Interviewer: How does a nanobody grip a surface where greasy side chains lie among acidic ones? That is the problem at this site on translation initiation factor IF-1 from Candidatus Absconditabacteria.

The target sequence is MSNQDAIVVEGVVEKILGGGDYQIKIDDMDMVVKAYASGKIKKNNIKIIEGDRVQVELNEYDPQKGRIIYRSNISK

The starting nanobody is QVQLQESGGGLVQAGGSLRLSCAASGRTSSIYLMGWFRQAPGKEREFVAAITWRVGTTNYADSVKGRFTISRDNAKNTVYLQMNSLKPEDTAVYYCAALVPNPGGLATLYWGQGTQVTVSS

The two are predicted to dock like this:
């Protein structure tokens, strides 16, 4: 398998940073990334708040940055 | 699918240096990133340093920046952590980790067994 696959991880929104960015703590790694909401998230009016569980696509060339592609429905 | 083997831990006096190594085996061609984490007694595991496999971009926790250096040897599938100017608060079990993508799913995080680093004052 090549490294052409997307790098998707799960984490929790720690902070809303403003300017459309979010600070995400990645599960099991205690590693923090800065991520923006994908166009699909925005188009579907999915509001992301602190404590939400999200899936983040990491940038291969800047691994401290990512794109939120999914919000989990784990809590009410 | 990926096994990690750490080495280089031990006892060292404050101000000293140690170099940790972590060799990966198994399905290593897909590794996205490798890194080091640590856990002191009674504390949560914390991030120390990471390096991306293809590009070599490094990240460090603020507490170790300027003292620790992460590097890689892609030919040997090995990551290193050079720890300088060690302090008693660096005492912990140090874990190597590797992040591996899965097609169509969430990436899998693999952990080593850990190596003890003890810094005496």
């Amino acid at each position: 398998m090549s490294n052409q696959d997307a790098i998707v991880v799960e984490g929790v929104v720690e902070k809303i940073l403003g300017g459309g960015d979010y600070q995400i703590k990645i599960d099991d790694m205690d590693m923090v990334v800065k991520a923006y909401a994908s166009g699909k998230i925005k188009k579907n009016n999915i509001k992301i708040i602190e404590g939400d569980r999200v899936q983040v696509e990491l940038n291969e060339y800047d691994p401290q940055k990512g794109r939120i592609i999914y919000r989990s429905n784990i809590s009410k | 699918q990926v096994q990690l083997q750490e080495s280089g831990g031990g006892l060292v006096q404050a101000g000293g240096s140690l170099r940790l190594s972590c060799a990966a085996s198994g399905r290593t061609s897909s590794i996205y990133l490798m890194g080091w984490f640590r856990q002191a007694p009674g504390k949560e595991r914390e991030f120390v340093a990471a390096i991306t496999w293809r590009v070599g971009t490094t990240n460090y926790a603020d507490s170790v920046k300027g003292r620790f250096t992460i590097s890689r040897d892609n030919a040997k599938n090995t990551v290193y952590l050079q720890m300088n100017s060690l302090k008693p608060e660096d005492t912990a079990v140090y874990y190597c980790a590797a992040l591996v993508p899965n097609p169509g799913g969430l990436a899998t995080l693999y952990w080593g067994q850990g190596t003890q680093v003890t810094v005496s004052s």

Designer: It has to cover the nonpolar patches while accommodating the charges. The target offers I7, V8, V9, M31 and L58 on strands, and M29, Y61 and P63 on loops, with acids such as D28, D30 and E60 alongside. Numbering runs sequentially along each chain, not by an antibody scheme. Every structure and effect on binding discussed here comes from computation, not experiment.

Interviewer: What happens with L33I in CDR1, plus P103L, L106G and L109I in CDR3?

Designer: The combination is computed to be strongly unfavorable. Originally, binder L106 lies against target V8, V9, E10 and Q55, P103 meets target D5, and L33 and L109 sit near target M29. Afterwards, no reliable pose emerges. Stripping away the side chain at 106 is a plausible cause, but four swaps share the result.

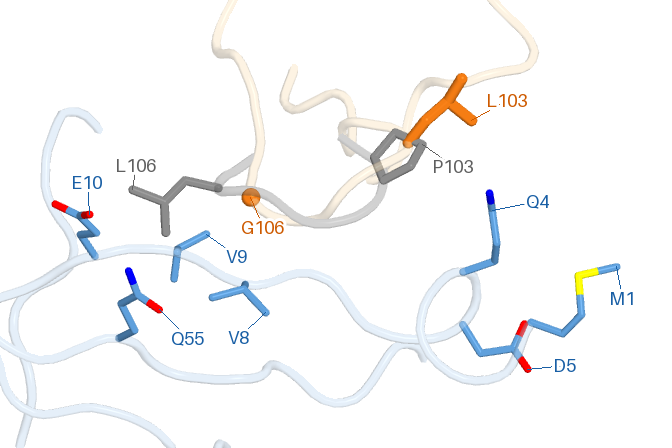
L106G and P103L near target D5, V8, V9, E10 and Q55, with old side chains gray, new ones orange and target residues blue. Throughout, dashed lines are the polar contacts of just the one model drawn; the discussion ignores those that don't recur across predictions.

Interviewer: And Y32F alone, in CDR1?

Designer: It is computed to be favorable and becomes the best design so far. The tyrosine rests on target I7, L58, E60 and P63 and hydrogen-bonds to the backbone of target N59. Phenylalanine gives up that bond but keeps the packing and adds contact with N59. This largely nonpolar patch seems to prefer a ring without a hydroxyl.

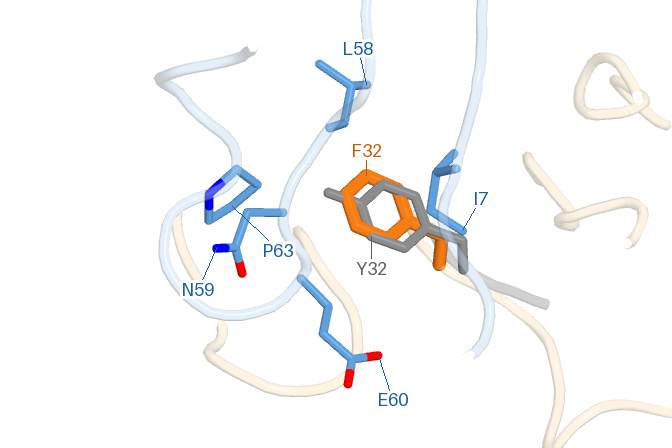
Y32F beside target I7, L58, N59, E60 and P63.

Interviewer: What about adding T57V in CDR2 and L109F in CDR3?

Designer: The pair is computed to be favorable, and both are carried forward. Binder position 57 still touches target P63 and Q64, and 109 still touches target M29, though binder L99 loses contact with that methionine. More hydrophobic side chains may cover the same partners better, but neither swap can be credited alone.

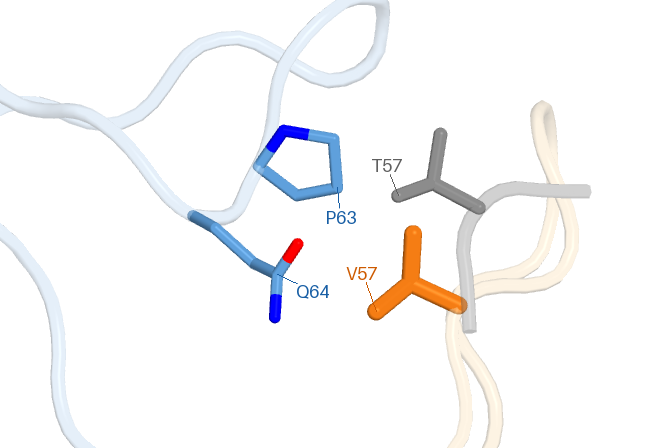
T57V beside target P63 and Q64.

Interviewer: How does V55I, in CDR2, fare?

Designer: It is computed to be strongly unfavorable, so valine stays. Valine contacts target Y61 and P63, whereas isoleucine contacts Y61 and E60. The extra carbon apparently trades a nonpolar partner for a charged one, although that is a small change for so large a penalty.

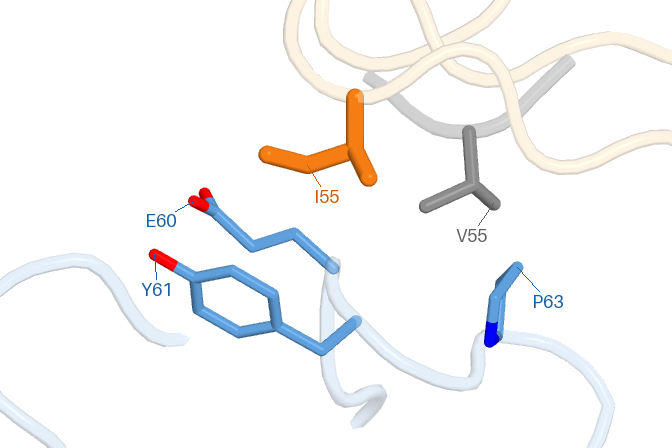
V55I beside target E60, Y61 and P63.

Interviewer: Suppose F32Y puts the tyrosine back.

Designer: The reversal is computed to be strongly unfavorable. Both rings sit against target I7, L58, E60 and P63, but the original hydrogen bond does not return. A partly buried hydroxyl without a partner could explain the cost. Phenylalanine remains.

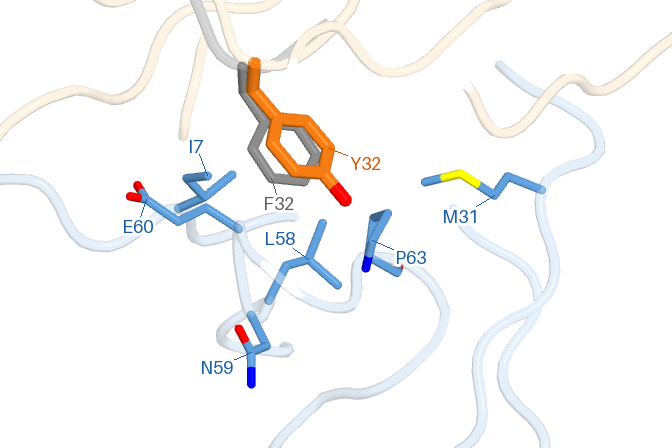
F32Y beside target I7, M31, L58, N59, E60 and P63.

Interviewer: And F32Y together with T52V in CDR2, and G105R and L106P in CDR3?

Designer: This design is also computed to be strongly unfavorable. The ring at 32 keeps only target I7, and proline at 106 keeps only target E10. Binder R54 loses its salt bridge to target E60 and its contact with Y61. Position 52 stays on target P63, and 105 still just grazes target V8. Several parts of the interface erode together, so blame is hard to divide.

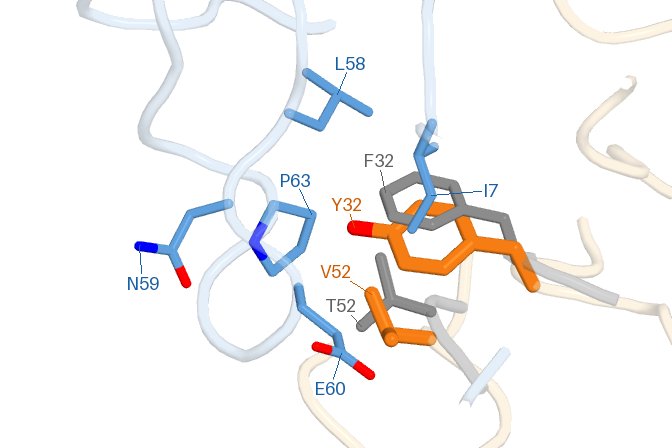
F32Y and T52V near target I7, L58, N59, E60 and P63.

Interviewer: What do L33I and T52V do as a pair?

Designer: They are computed to be strongly unfavorable, leaving the best design so far unchanged. Isoleucine at 33 adds target M31 to the existing contact with M29, and valine at 52 stays on target P63. However, binder V57 lets go of target P63 and Q64. These modest shifts do not readily explain the size of the drop.

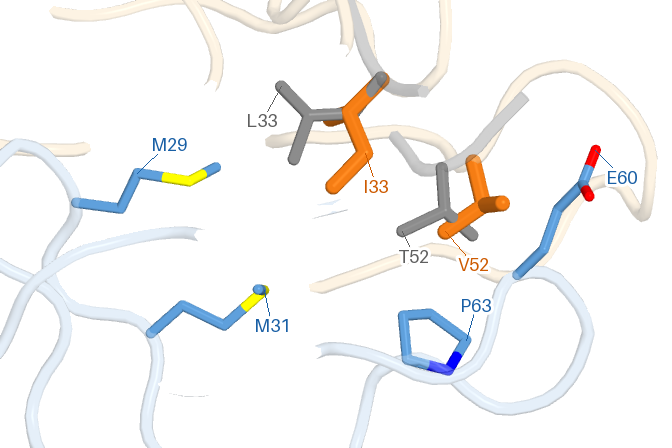
L33I and T52V near target M29, M31, E60 and P63.

Interviewer: What about F32R, T52Y, R54A and F109S, spread over all three CDRs?

Designer: The set is computed to be unfavorable and is dropped. The pose shifts. Arginine at 32 forms a salt bridge with target D5 but keeps only I7 of its former partners, while tyrosine at 52 reaches target I7 and E60 as well as P63. Alanine at 54 forfeits the E60 salt bridge, and serine at 109 leaves target M29. The new contacts, including a hydrogen bond from binder R45 to the target D28 backbone, apparently cannot repay those losses.

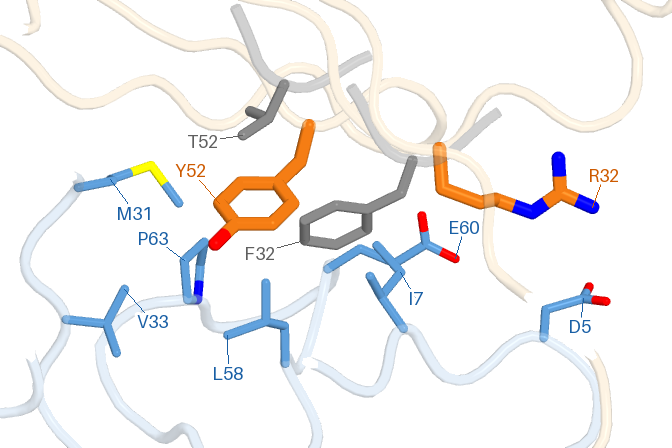
F32R and T52Y near target D5, I7, M31, L58, E60 and P63.

Interviewer: Now take L33I and T52V with two more CDR2 swaps, W53R and N59Y.

Designer: Together they are computed to be favorable, and all four enter the best design so far. Binder position 59 exchanges a hydrogen bond to the target D30 backbone for ring packing on target M31, which I33 also reaches. Tryptophan at 53 had no stable partner, while arginine just brushes target E60. Binder R54 gains a hydrogen bond to target Y61, and V57 again loses its contacts.

Since L33I and T52V fared badly by themselves, W53R, N59Y or both make the difference. Better coverage of the methionine and extra positive charge near an acid are both reasonable explanations.

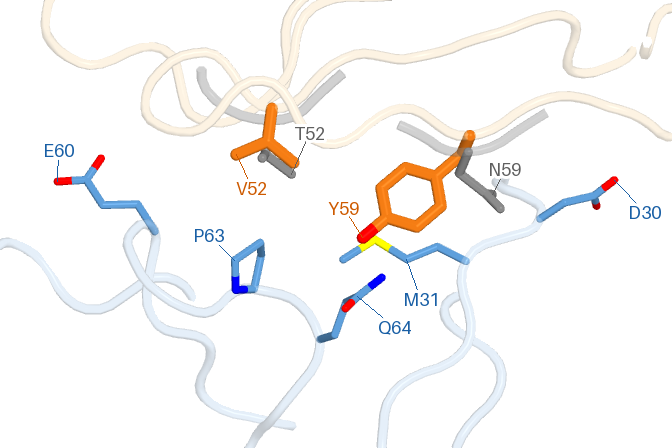
N59Y and T52V near target D30, M31, E60, P63 and Q64.

Interviewer: Where do R54P in CDR2 and F109W in CDR3 lead?

Designer: To a design computed to be unfavorable, so neither is kept. Binder R54 supplies a salt bridge to target E60, a hydrogen bond to Y61 and packing against both, while proline hardly reaches E60. Tryptophan keeps target M29 and hydrogen-bonds to D28, which seems too little to compensate.

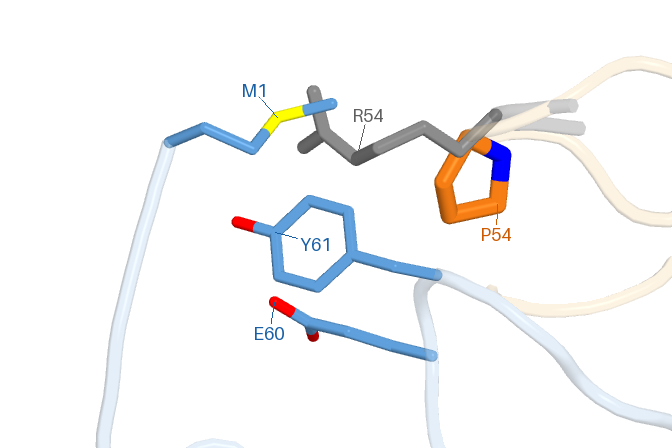
R54P near target M1, E60 and Y61.

Interviewer: And R53E in CDR2 with G105T in CDR3?

Designer: That pairing is computed to be strongly unfavorable. Position 53 loses its faint contact with target E60, and threonine, like glycine, only skims target V8. Binder I33 slips off target M31, while Y59 picks up target Q64. Reversing a charge near an acidic surface may be costly, but the glutamate is not tested alone.

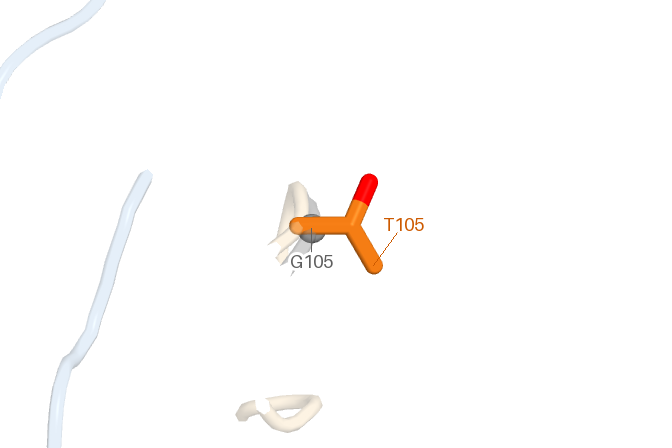
G105T, with no target residue close enough to be drawn.

Interviewer: What does I33Y do in CDR1?

Designer: It is computed to be strongly unfavorable, and isoleucine stays. The tyrosine abandons target M29 and M31 for P63, and the pose moves. Binder Y59 finds new backbone hydrogen bonds to target Y61 and D62, but binder F32 loses target L58 and P63. The ring is probably too bulky for the space beside the methionines.

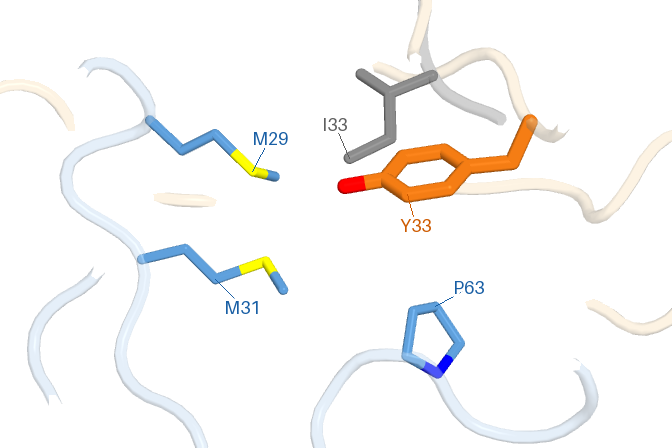
I33Y near target M29, M31 and P63.

Interviewer: How about P101E, in CDR3?

Designer: This swap is computed to be strongly unfavorable. Glutamate keeps the proline's contact with target I7 but brings a negative charge close to target E60. Repulsion is a likely contributor, and the loop may also miss proline's rigidity.

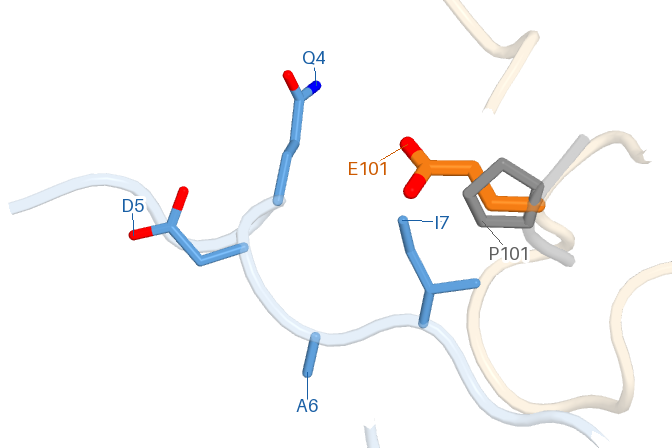
P101E near target Q4, D5, A6 and I7.

Interviewer: And P101F with P103A in the same loop?

Designer: These too are computed to be strongly unfavorable, so both prolines stay. Phenylalanine still touches target I7, and position 103 has no consistent partner before or after. The contacts offer no explanation. With both replacements at 101 faring badly, though, proline may help to hold CDR3 in shape.

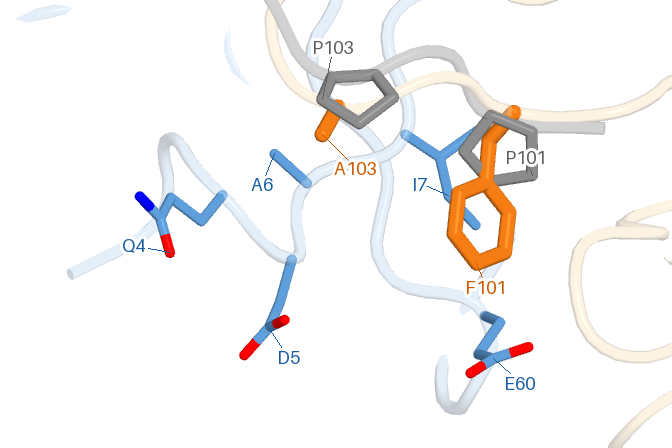
P101F and P103A near target Q4, D5, A6, I7 and E60.

Interviewer: What comes of V52I in CDR2 and L106Q in CDR3?

Designer: The result is computed to be strongly unfavorable. Binder V52 had covered target P63, and L106 had spanned target V8, V9, E10 and Q55, but now the complex cannot be placed with confidence. A polar amide may be a poor substitute for leucine against the two valines, though crowding at 52 could contribute.

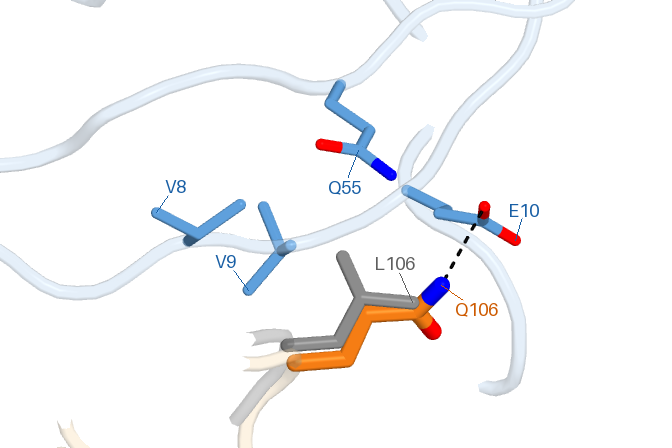
L106Q near target V8, V9, E10 and Q55.

Interviewer: And R54G in CDR2 with L106T in CDR3?

Designer: Again the design is computed to be strongly unfavorable, with no dependable pose. Glycine cannot make the arginine's bonds to target E60 and Y61, and threonine is shorter and more polar than leucine. Every design replacing binder L106 has fared badly, which suggests an anchor, although it never changes alone.

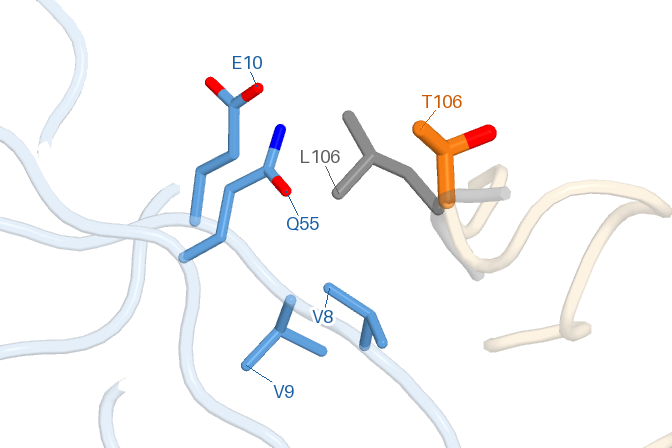
L106T near target V8, V9, E10 and Q55.

Interviewer: What about I33L, Y59I, A107G and F109W, across the three CDRs?

Designer: The four are computed to be strongly unfavorable and are not kept. Leucine at 33 loses target M31 and scarcely meets M29. Isoleucine at 59 keeps M31, and tryptophan at 109 keeps M29 but loses target D28. Glycine at 107 preserves the backbone hydrogen bond to target V8. Small gains and losses occur elsewhere. Looser packing around the methionines is one possible cause.

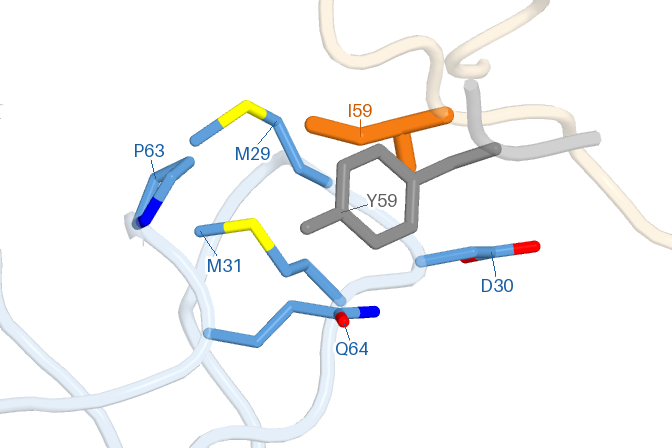
Y59I near target M29, D30, M31, P63 and Q64.

Interviewer: And N102Q with G105R, both in CDR3?

Designer: They are computed to be favorable, and both are adopted. Glutamine at 102 grazes target A6, where asparagine had no regular partner, and arginine at 105 remains at the fringe of target V8. Such slight contacts do not explain the gain. Loop shape or longer-range attraction to the acidic surface might.

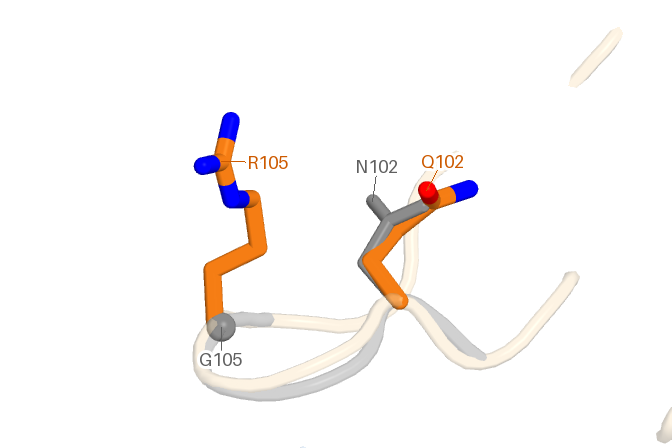
G105R and N102Q, with no target residue close enough to be drawn.

Interviewer: Which design is best overall?

Designer: That last one, carrying Y32F, L33I, T52V, W53R, T57V, N59Y, N102Q, G105R and L109F. It is computed to be far more favorable than the start, with a confidently predicted interface.

Its sequence is QVQLQESGGGLVQAGGSLRLSCAASGRTSSIFIMGWFRQAPGKEREFVAAIVRRVGVTYYADSVKGRFTISRDNAKNTVYLQMNSLKPEDTAVYYCAALVPQPGRLATFYWGQGTQVTVSS

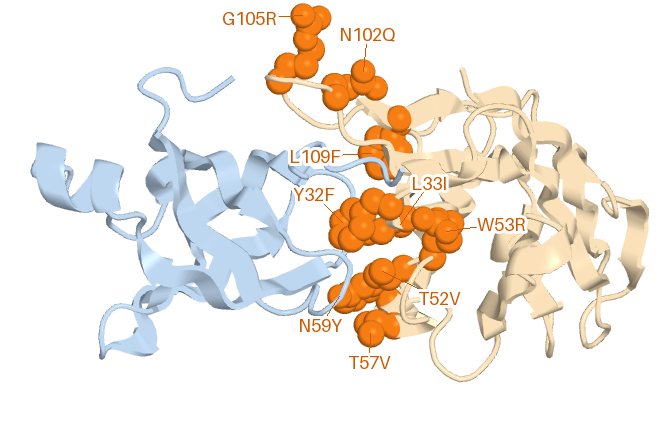
The whole final complex, with the target pale blue, the binder pale orange and side chains that differ from the start as orange spheres.

Interviewer: So what does this target want from a binder?

Designer: The predictions favor closely fitted nonpolar side chains, supported by a few polar bonds. Binder position 32 is best as phenylalanine, spanning target I7, M31, L58, E60 and P63. Binder I33, Y59 and F109 cover the two target methionines, with framework F37 and F47 against the D28 to D30 loop. Small side chains at binder 52 and 55 meet target P63, while arginine at 54 pairs with target E60 and Y61. In CDR3, the favored arrangement has proline at 101 on target I7, leucine at 106 across V8, V9, E10 and Q55, and the backbone of 107 bonded to V8.

The predictions argue against a hydroxyl at binder 32, extra bulk at 33 or 55, and acids near target E60. Designs that give up R54, P101 or L106 also fare worse. Several of these preferences rest on grouped swaps, and a pair that is unfavorable alone can belong to a favorable design once its neighbors change.